The starting design is a 63-residue minibinder with two helices, modelled against a BON domain-containing protein from Gammaproteobacteria. All structures and binding effects described here come from computation, and none has been measured in a lab.

Target sequence: MKKGFFTPAILGLALAIGGCTSITSATHQGPIDENYGERTFGSQVEDQSIETKISHNLGSQDARFNDAHVNVDSYNGIVLLSGQVPSQELKDKAMSIAQDVRNVRQVHNELTVAANAPIAQRTTDTWVTARIRTRLIANENIDAGRIRAVTENGSVYLMGLVTHAEGDRVVSAISDIGGIQRIVKVFEYID

Starting binder: DEEEEEDEREMDENFRALRQMYREFKKKPHSEEEKKKFLEELEERAAEFLRLREERREERRRQ

Structure prediction before any mutation:
Amino acid sequence: MKKGFFTPAILGLALAIGGCTSITSATHQGPIDENYGERTFGSQVEDQSIETKISHNLGSQDARFNDAHVNVDSYNGIVLLSGQVPSQELKDKAMSIAQDVRNVRQVHNELTVAANAPIAQRTTDTWVTARIRTRLIANENIDAGRIRAVTENGSVYLMGLVTHAEGDRVVSAISDIGGIQRIVKVFEYID
Amino acid sequence: DEEEEEDEREMDENFRALRQMYREFKKKPHSEEEKKKFLEELEERAAEFLRLREERREERRRQ
Repeated sequence: MKKGFFTPAILGLALAIGGCTSITSATHQGPIDENYGERTFGSQVEDQSIETKISHNLGSQDARFNDAHVNVDSYNGIVLLSGQVPSQELKDKAMSIAQDVRNVRQVHNELTVAANAPIAQRTTDTWVTARIRTRLIANENIDAGRIRAVTENGSVYLMGLVTHAEGDRVVSAISDIGGIQRIVKVFEYID
Repeated sequence: DEEEEEDEREMDENFRALRQMYREFKKKPHSEEEKKKFLEELEERAAEFLRLREERREERRRQ
């Protein structure tokens, strides 16, 4: 009874509700994962640093980025820029700023020149991403830890280090989720 | 900078925890209704993590 069938469900609920302590949790140490399909721990830390540096440099180098909606995502130094900027000039500048950050291998500039997506669309994008990531976690034929998904203004961007077959499996697994306008494969292929 | 890096690390840890929760759930048989309810809970947690990250990014962008 003590570690029985009831514990996993209740424990999971309690842990999620305790979100206020998540900021104070500075320890991130887990076992080193030798699965070639997942990023090494060092690569994860480097990607977080790349994301942070690009995001900071955008705002510090041009204040016009402070009013734009720009997402920065990095996977093994492959950077995705998504969202909206008010001009082609800012789109090009964002590309240049991202390319100048150390250890960036490639930049996919998916920024659109448009008004920022409204709050309702951003809320929908969040739920689409959550549904995608949950669907991938529950798929026995997909290693969700190797896949990052971002939804921006109805466009789903898929990142990760995969074979073409694995990439196709991911697309097939999520293609019927509501709220997706298009799917863009931003994978790095190993085959 | 340090605060943003910690937020992104927290996001990675949160999704790793969701994957672990599913692995533990899967170790025992469950009805289809129990599976559906569990996946809905995972989805709600994922959405909350993503919403909080977006709010924190917006707040920092305005500073």

The binder's first helix runs past target Thr52, Gln48 and Gln44 to a patch around Ile137, while its second lies along the target helix bearing Trp127, Ala130 and Thr134. Each candidate is compared with the reference, the best design so far, and every substitution is in the binder.

The first candidate has methionine in place of Glu8, tyrosine in place of Glu10 and glutamine in place of Arg45. Glu8 rests on target Gln48 near the like-charged Glu51, Glu10 is free of the target, and Arg45 grazes target Gly12 and Ala16. It is a poorer predicted binder. Met8 meets target Val45 and Gln48, but the binder shifts, and losing the hydrogen bonds from its Asp12 and Arg16 may outweigh any relief of repulsion.

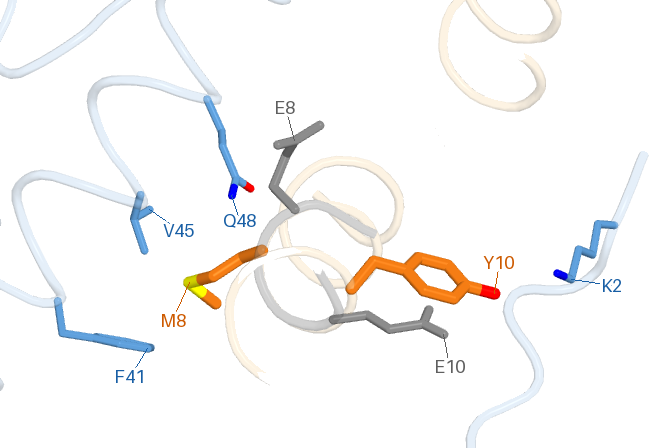
Met8 and Tyr10 with target Val45 and Gln48, showing old side chains in gray, new ones in orange and target residues in blue. Dashes in these pictures mark polar contacts in a single prediction; the text follows the consensus of the predictions, so the two can differ.

Next come tyrosines in place of Glu10 and Lys28, both clear of the target, and methionine in place of Phe15, which lies against target Arg133. This makes a poorer predicted binder. Met15 moves to target Ile137 and Ala144, and the same hydrogen bonds disappear. The ring may help position the helix, since flat aromatic faces suit arginine.

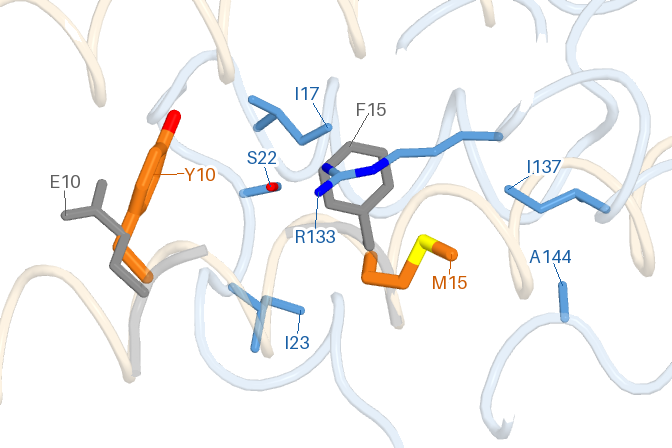
Met15 and Tyr10 with target Arg133, Ile137 and Ala144.

Another candidate puts glutamine in place of Asp1, histidine in place of Glu8 and methionine in place of Asp12. Asp1 hydrogen-bonds to target His56, Glu8 touches target Gln48, and Asp12 bonds to target Gln48 and Arg148. The result is a poorer predicted binder. His8 stays on target Gln48, but Met12 only brushes target Gln44 and cannot form a salt bridge, a plausible cost.

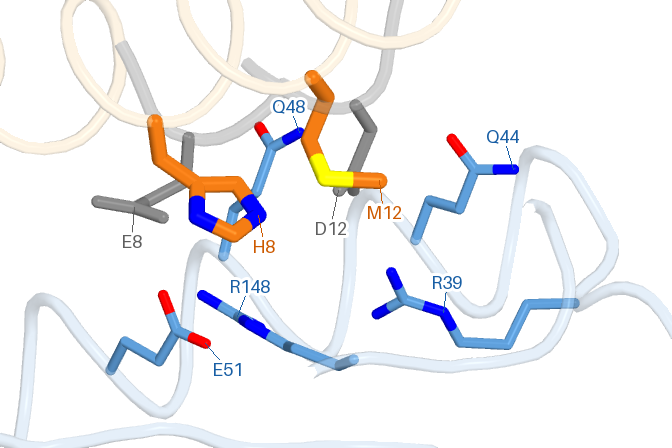
His8 and Met12 with target Gln44, Gln48 and Arg148.

Now take arginine in place of Lys26, phenylalanine in place of Glu44 and tyrosine in place of Arg45. Lys26 pairs with target Glu140, while Glu44 skims target Trp127 and Arg45 skims target Gly12 and Ala16. This is a far poorer predicted binder, with no reliable placement from which to read a cause.

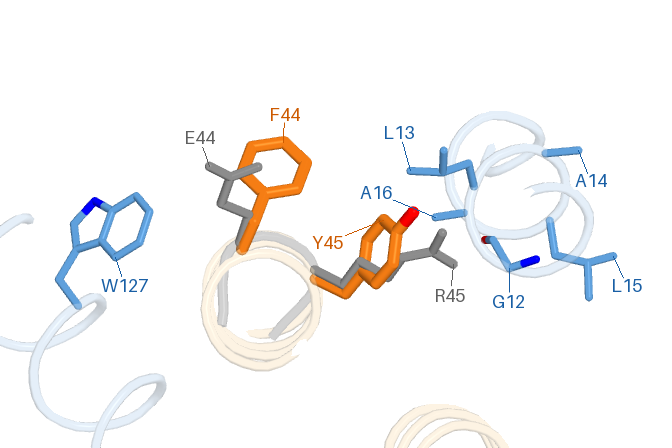
Tyr45 and Phe44 overlaid on the reference pose, with target Gly12, Ala16 and Trp127.

The next set is glutamate in place of Arg9, tyrosine in place of Arg16, and alanines in place of Glu41 and Arg45. Arg16 hydrogen-bonds to target Gln44, and the others have little or no contact. A much poorer predicted binder results. It docks differently, with Ala41 on target Arg133 and Tyr16 unengaged. Removing three arginines may have upset the charge balance.

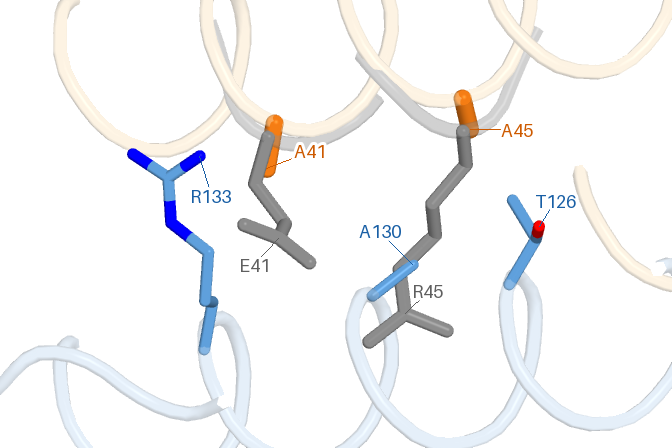
Ala45 and Ala41 with target Thr126, Ala130 and Arg133.

Consider histidine in place of Arg19, threonine in place of Leu42, serine in place of Arg45 and valine in place of Ala47. Arg19 covers target Ile137, Ala144 and Gly145, Ala47 meets target Trp127, and the other two touch lightly. The candidate is a far poorer predicted binder. Its position is uncertain, though histidine may lack the reach of Arg19.

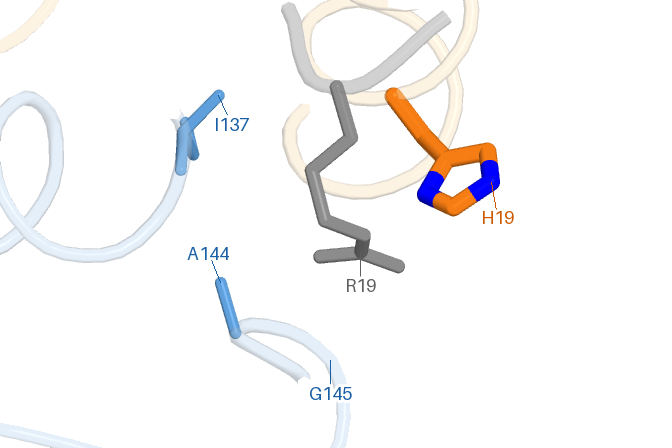
His19 overlaid on the reference pose, with target Ile137, Ala144 and Gly145.

With tyrosines in place of Arg19 and Met21 and asparagine in place of Arg53, that patch is involved again. Met21 just reaches target Gly12, and Arg53 target Asp73. This is a much poorer predicted binder. Tyr19 keeps target Ile137 but loses Ala144 and Gly145, suggesting that a long, flexible side chain fits better, even near the positive target Arg133.

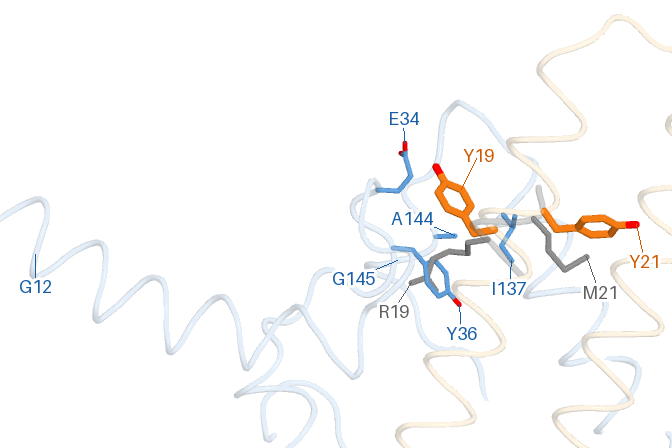
Tyr19 and Tyr21 with target Gly12, Ile137, Ala144 and Gly145.

The following candidate has glutamines in place of Arg9 and Arg61 and asparagine in place of Leu42. Arg61 hydrogen-bonds to the backbone of target Val70, while Arg9 grazes target Gln48 and Leu42 grazes target Thr134. It proves a far poorer predicted binder and finds no dependable pose. Asparagine, polar and a weak helix former, may be a bad substitute for leucine.

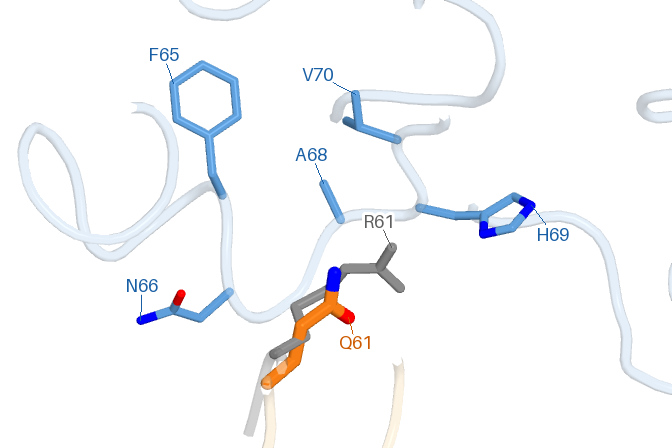
Gln61 overlaid on the reference pose, with target Ala68, His69 and Val70.

Then there is aspartate in place of Glu43, tyrosine in place of Arg45, glutamine in place of Arg51 and phenylalanine in place of Arg62. Glu43 nestles among target Trp127, Ala130, Arg131 and Thr134, forming a salt bridge with Arg131, whereas the arginines contribute little contact. The outcome is a far poorer predicted binder, without a trustworthy placement. Aspartate keeps the charge but may be too short.

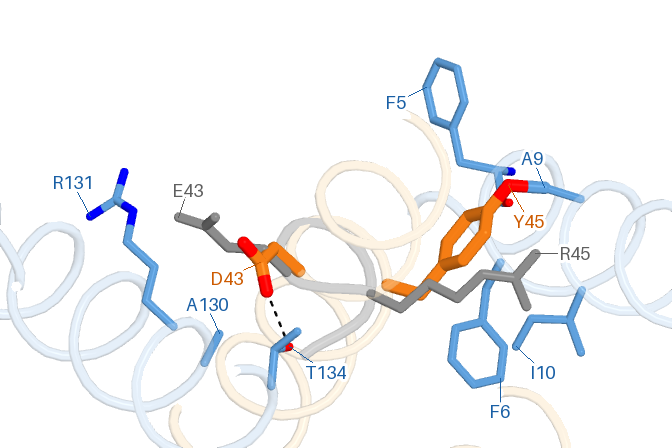
Asp43 and Tyr45 with target Ile10, Ala130, Arg131 and Thr134.

A related candidate uses alanine in place of Arg9, glycine in place of Glu43 and glutamine in place of Glu44, the anchored Glu43 being the only one with much contact. It is a much poorer predicted binder. Gln44 settles on target Trp127, but Gly43 has no side chain for the salt bridge and probably loosens the helix.

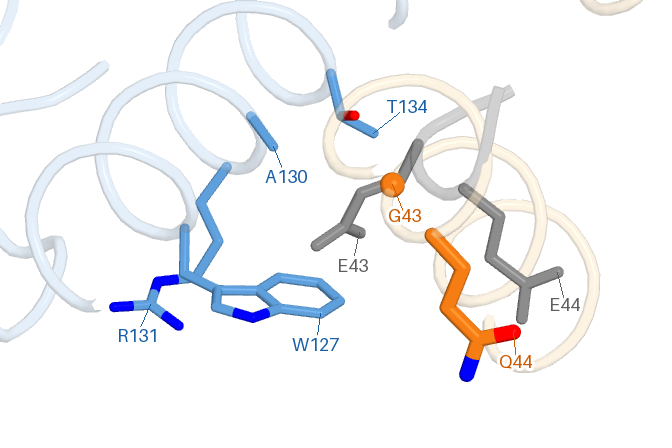
Gly43 and Gln44 with target Trp127, Arg131 and Thr134.

Next are arginine in place of Lys28, phenylalanine in place of Ala47 and lysine in place of Arg61. Lys28 is away from the interface, Ala47 touches target Trp127, and Arg61 bonds to target Val70's backbone. This is a better predicted binder and becomes the reference. Phe47 spreads across target Thr123, Thr126 and Trp127, and Lys61 bonds to target Ala68's backbone. The ring's broader coverage is a likely contributor, though it is not tested alone.

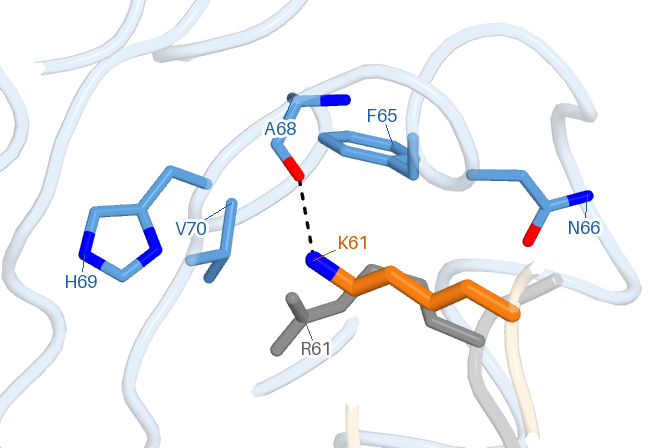
Lys61 with target Ala68, His69 and Val70.

On that background come lysine in place of Arg9, phenylalanines in place of Leu42 and Leu50, and tryptophan in place of Glu43. Arg9 now leans on target Gln48, Leu42 skims target Thr134 and Ile137, Glu43 holds its salt bridge, and Leu50 covers target Thr126, Thr129 and Ala130. The combination is a far poorer predicted binder. No convincing pose emerges, perhaps because the rings crowd the helices and the charge pair is gone.

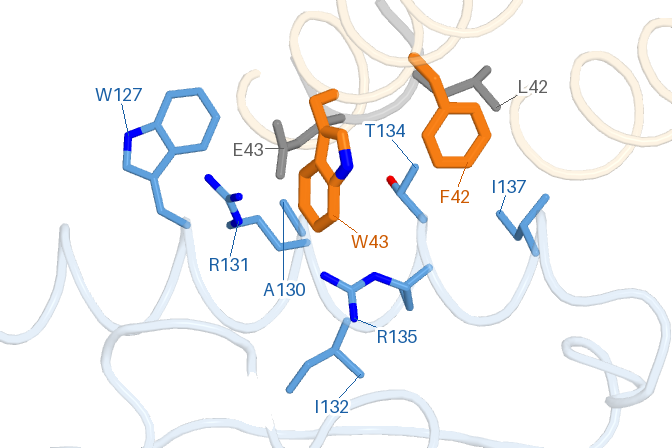
Trp43 and Phe42 overlaid on the reference pose, with target Trp127, Arg131 and Thr134.

Another has glutamates in place of Arg9 and Phe47, alanine in place of Arg45 and valine in place of Ala46. Arg9 touches target Gln48, Arg45 is free, Ala46 sits on target Ala130, and Phe47 covers the Trp127 patch. It is a much poorer predicted binder. The binder docks elsewhere, with Val46 and Glu47 out of contact, possibly because extra bulk and charge disrupt a close nonpolar fit.

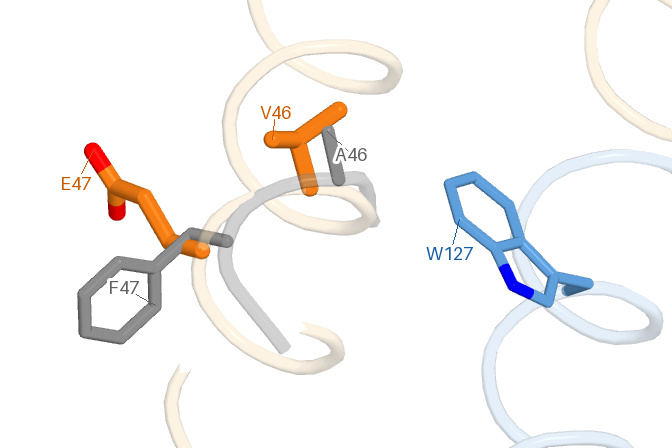
Glu47 and Val46 with target Trp127.

Now take serine in place of Asp1, arginine in place of Glu6, tyrosine in place of Met11 and valine in place of Leu50. In the reference, Asp1 brushes target Thr52, Glu6 and Met11 are unengaged, and Leu50 lies on target Thr126, Thr129 and Ala130. A better predicted binder results, and all four substitutions carry forward. Tyr11 hydrogen-bonds to target Arg133, Val50 retains both target threonines, and a shift pairs binder Arg53 with target Glu51. The new polar links may explain the gain.

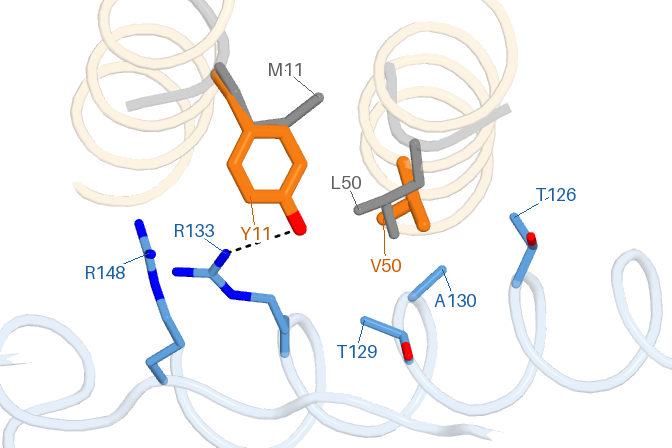
Val50 and Tyr11 with target Thr126, Thr129 and Arg133.

The next candidate carries isoleucines in place of Arg9 and Leu42, tryptophan in place of Asn14 and tyrosine in place of Phe15. Asn14 is free, while Arg9, Phe15 and Leu42 touch target Gln48, Arg133 and Thr134, respectively. This is a far poorer predicted binder. Tyr15 gains hydrogen bonds to target Asp143 and Gly145, but binder Glu5 leaves target Ser49 and Thr52, so displacement of the helix may cancel the benefit.

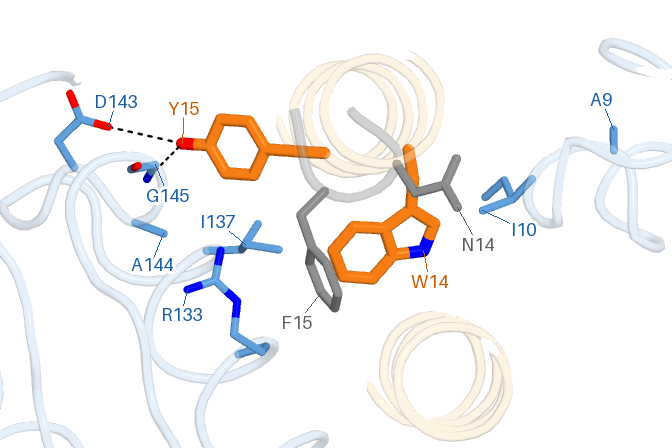
Tyr15 and Trp14 with target Arg133, Asp143 and Gly145.

Then come phenylalanine in place of Arg9, glutamate in place of Asn14, arginine in place of Glu41 and histidine in place of Phe47. Arg9 meets target Gln48, Phe47 meets target Thr126 and Trp127, and the others are free. The candidate is a much poorer predicted binder. His47 hydrogen-bonds to both its neighbours, but binder Tyr11 loses target Arg133 and binder Asp12 loses target Arg39, so the trouble may lie in the first helix.

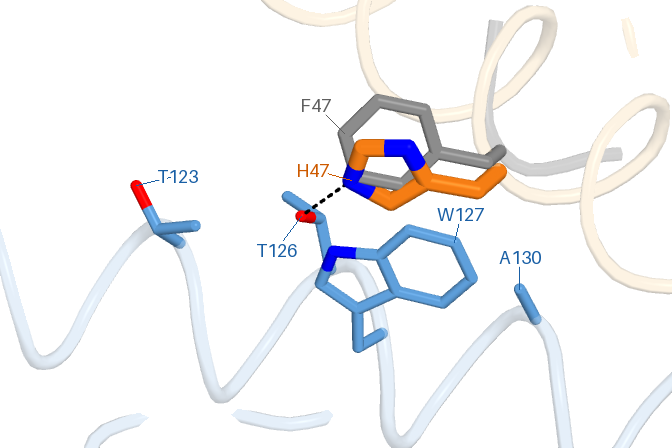
His47 with target Thr126 and Trp127.

A further candidate has threonine in place of Glu4, which rests on target Thr52, with tyrosine in place of Arg45 and tryptophan in place of Phe49, both clear of the target. It is a poorer predicted binder. Thr4 keeps its contact and Tyr45 reaches target Ile10, while binder Glu5 and Arg9 slip off target Thr52 and Gln48. These exchanges do not clearly explain the result.

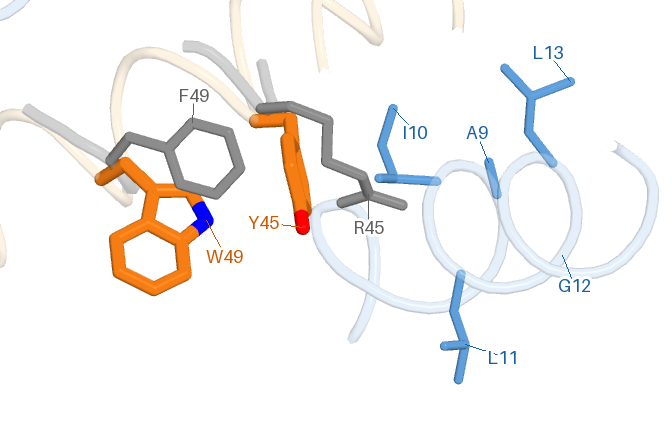
Tyr45 and Trp49 with target Ile10, Gly12 and Leu13.

The best design overall combines Ser1, Arg6, Tyr11, Arg28, Phe47, Val50 and Lys61. It is a better predicted binder than the start, and its interface is modelled with confidence.

Final binder: SEEEERDEREYDENFRALRQMYREFKKRPHSEEEKKKFLEELEERAFEFVRLREERREERKRQ

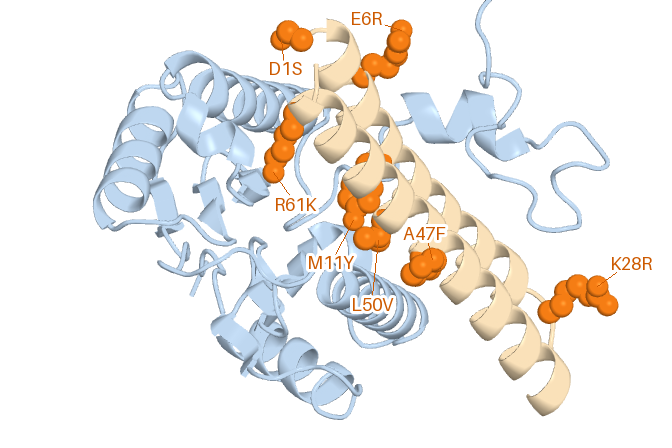
The final complex, with the target pale blue, the binder pale orange and the substituted side chains as orange spheres.

The predictions favor a close fit along the binder's second helix: glutamate at 43 for target Arg131, small alanine at 46 against target Ala130, phenylalanine at 47 over target Trp127, and moderate aliphatic side chains at 42 and 50, here leucine and valine. On the first helix, they favor Tyr11 and Phe15 beside target Arg133, long Arg19 and aromatic Tyr22 over target Ile137, and polar anchors from Asp12, Arg16 and Lys26 to target Arg148, Gln44 and Glu140.

Since the substitutions come in groups, these preferences remain inferences. The predictions argue against shortening or neutralizing Glu43, crowding the second helix with rings, or gaining a local contact while displacing the first helix. Every candidate that replaces binder Arg9, Leu42 or Arg45 is also a poorer predicted binder, so a residue with little contact is not necessarily safe to change.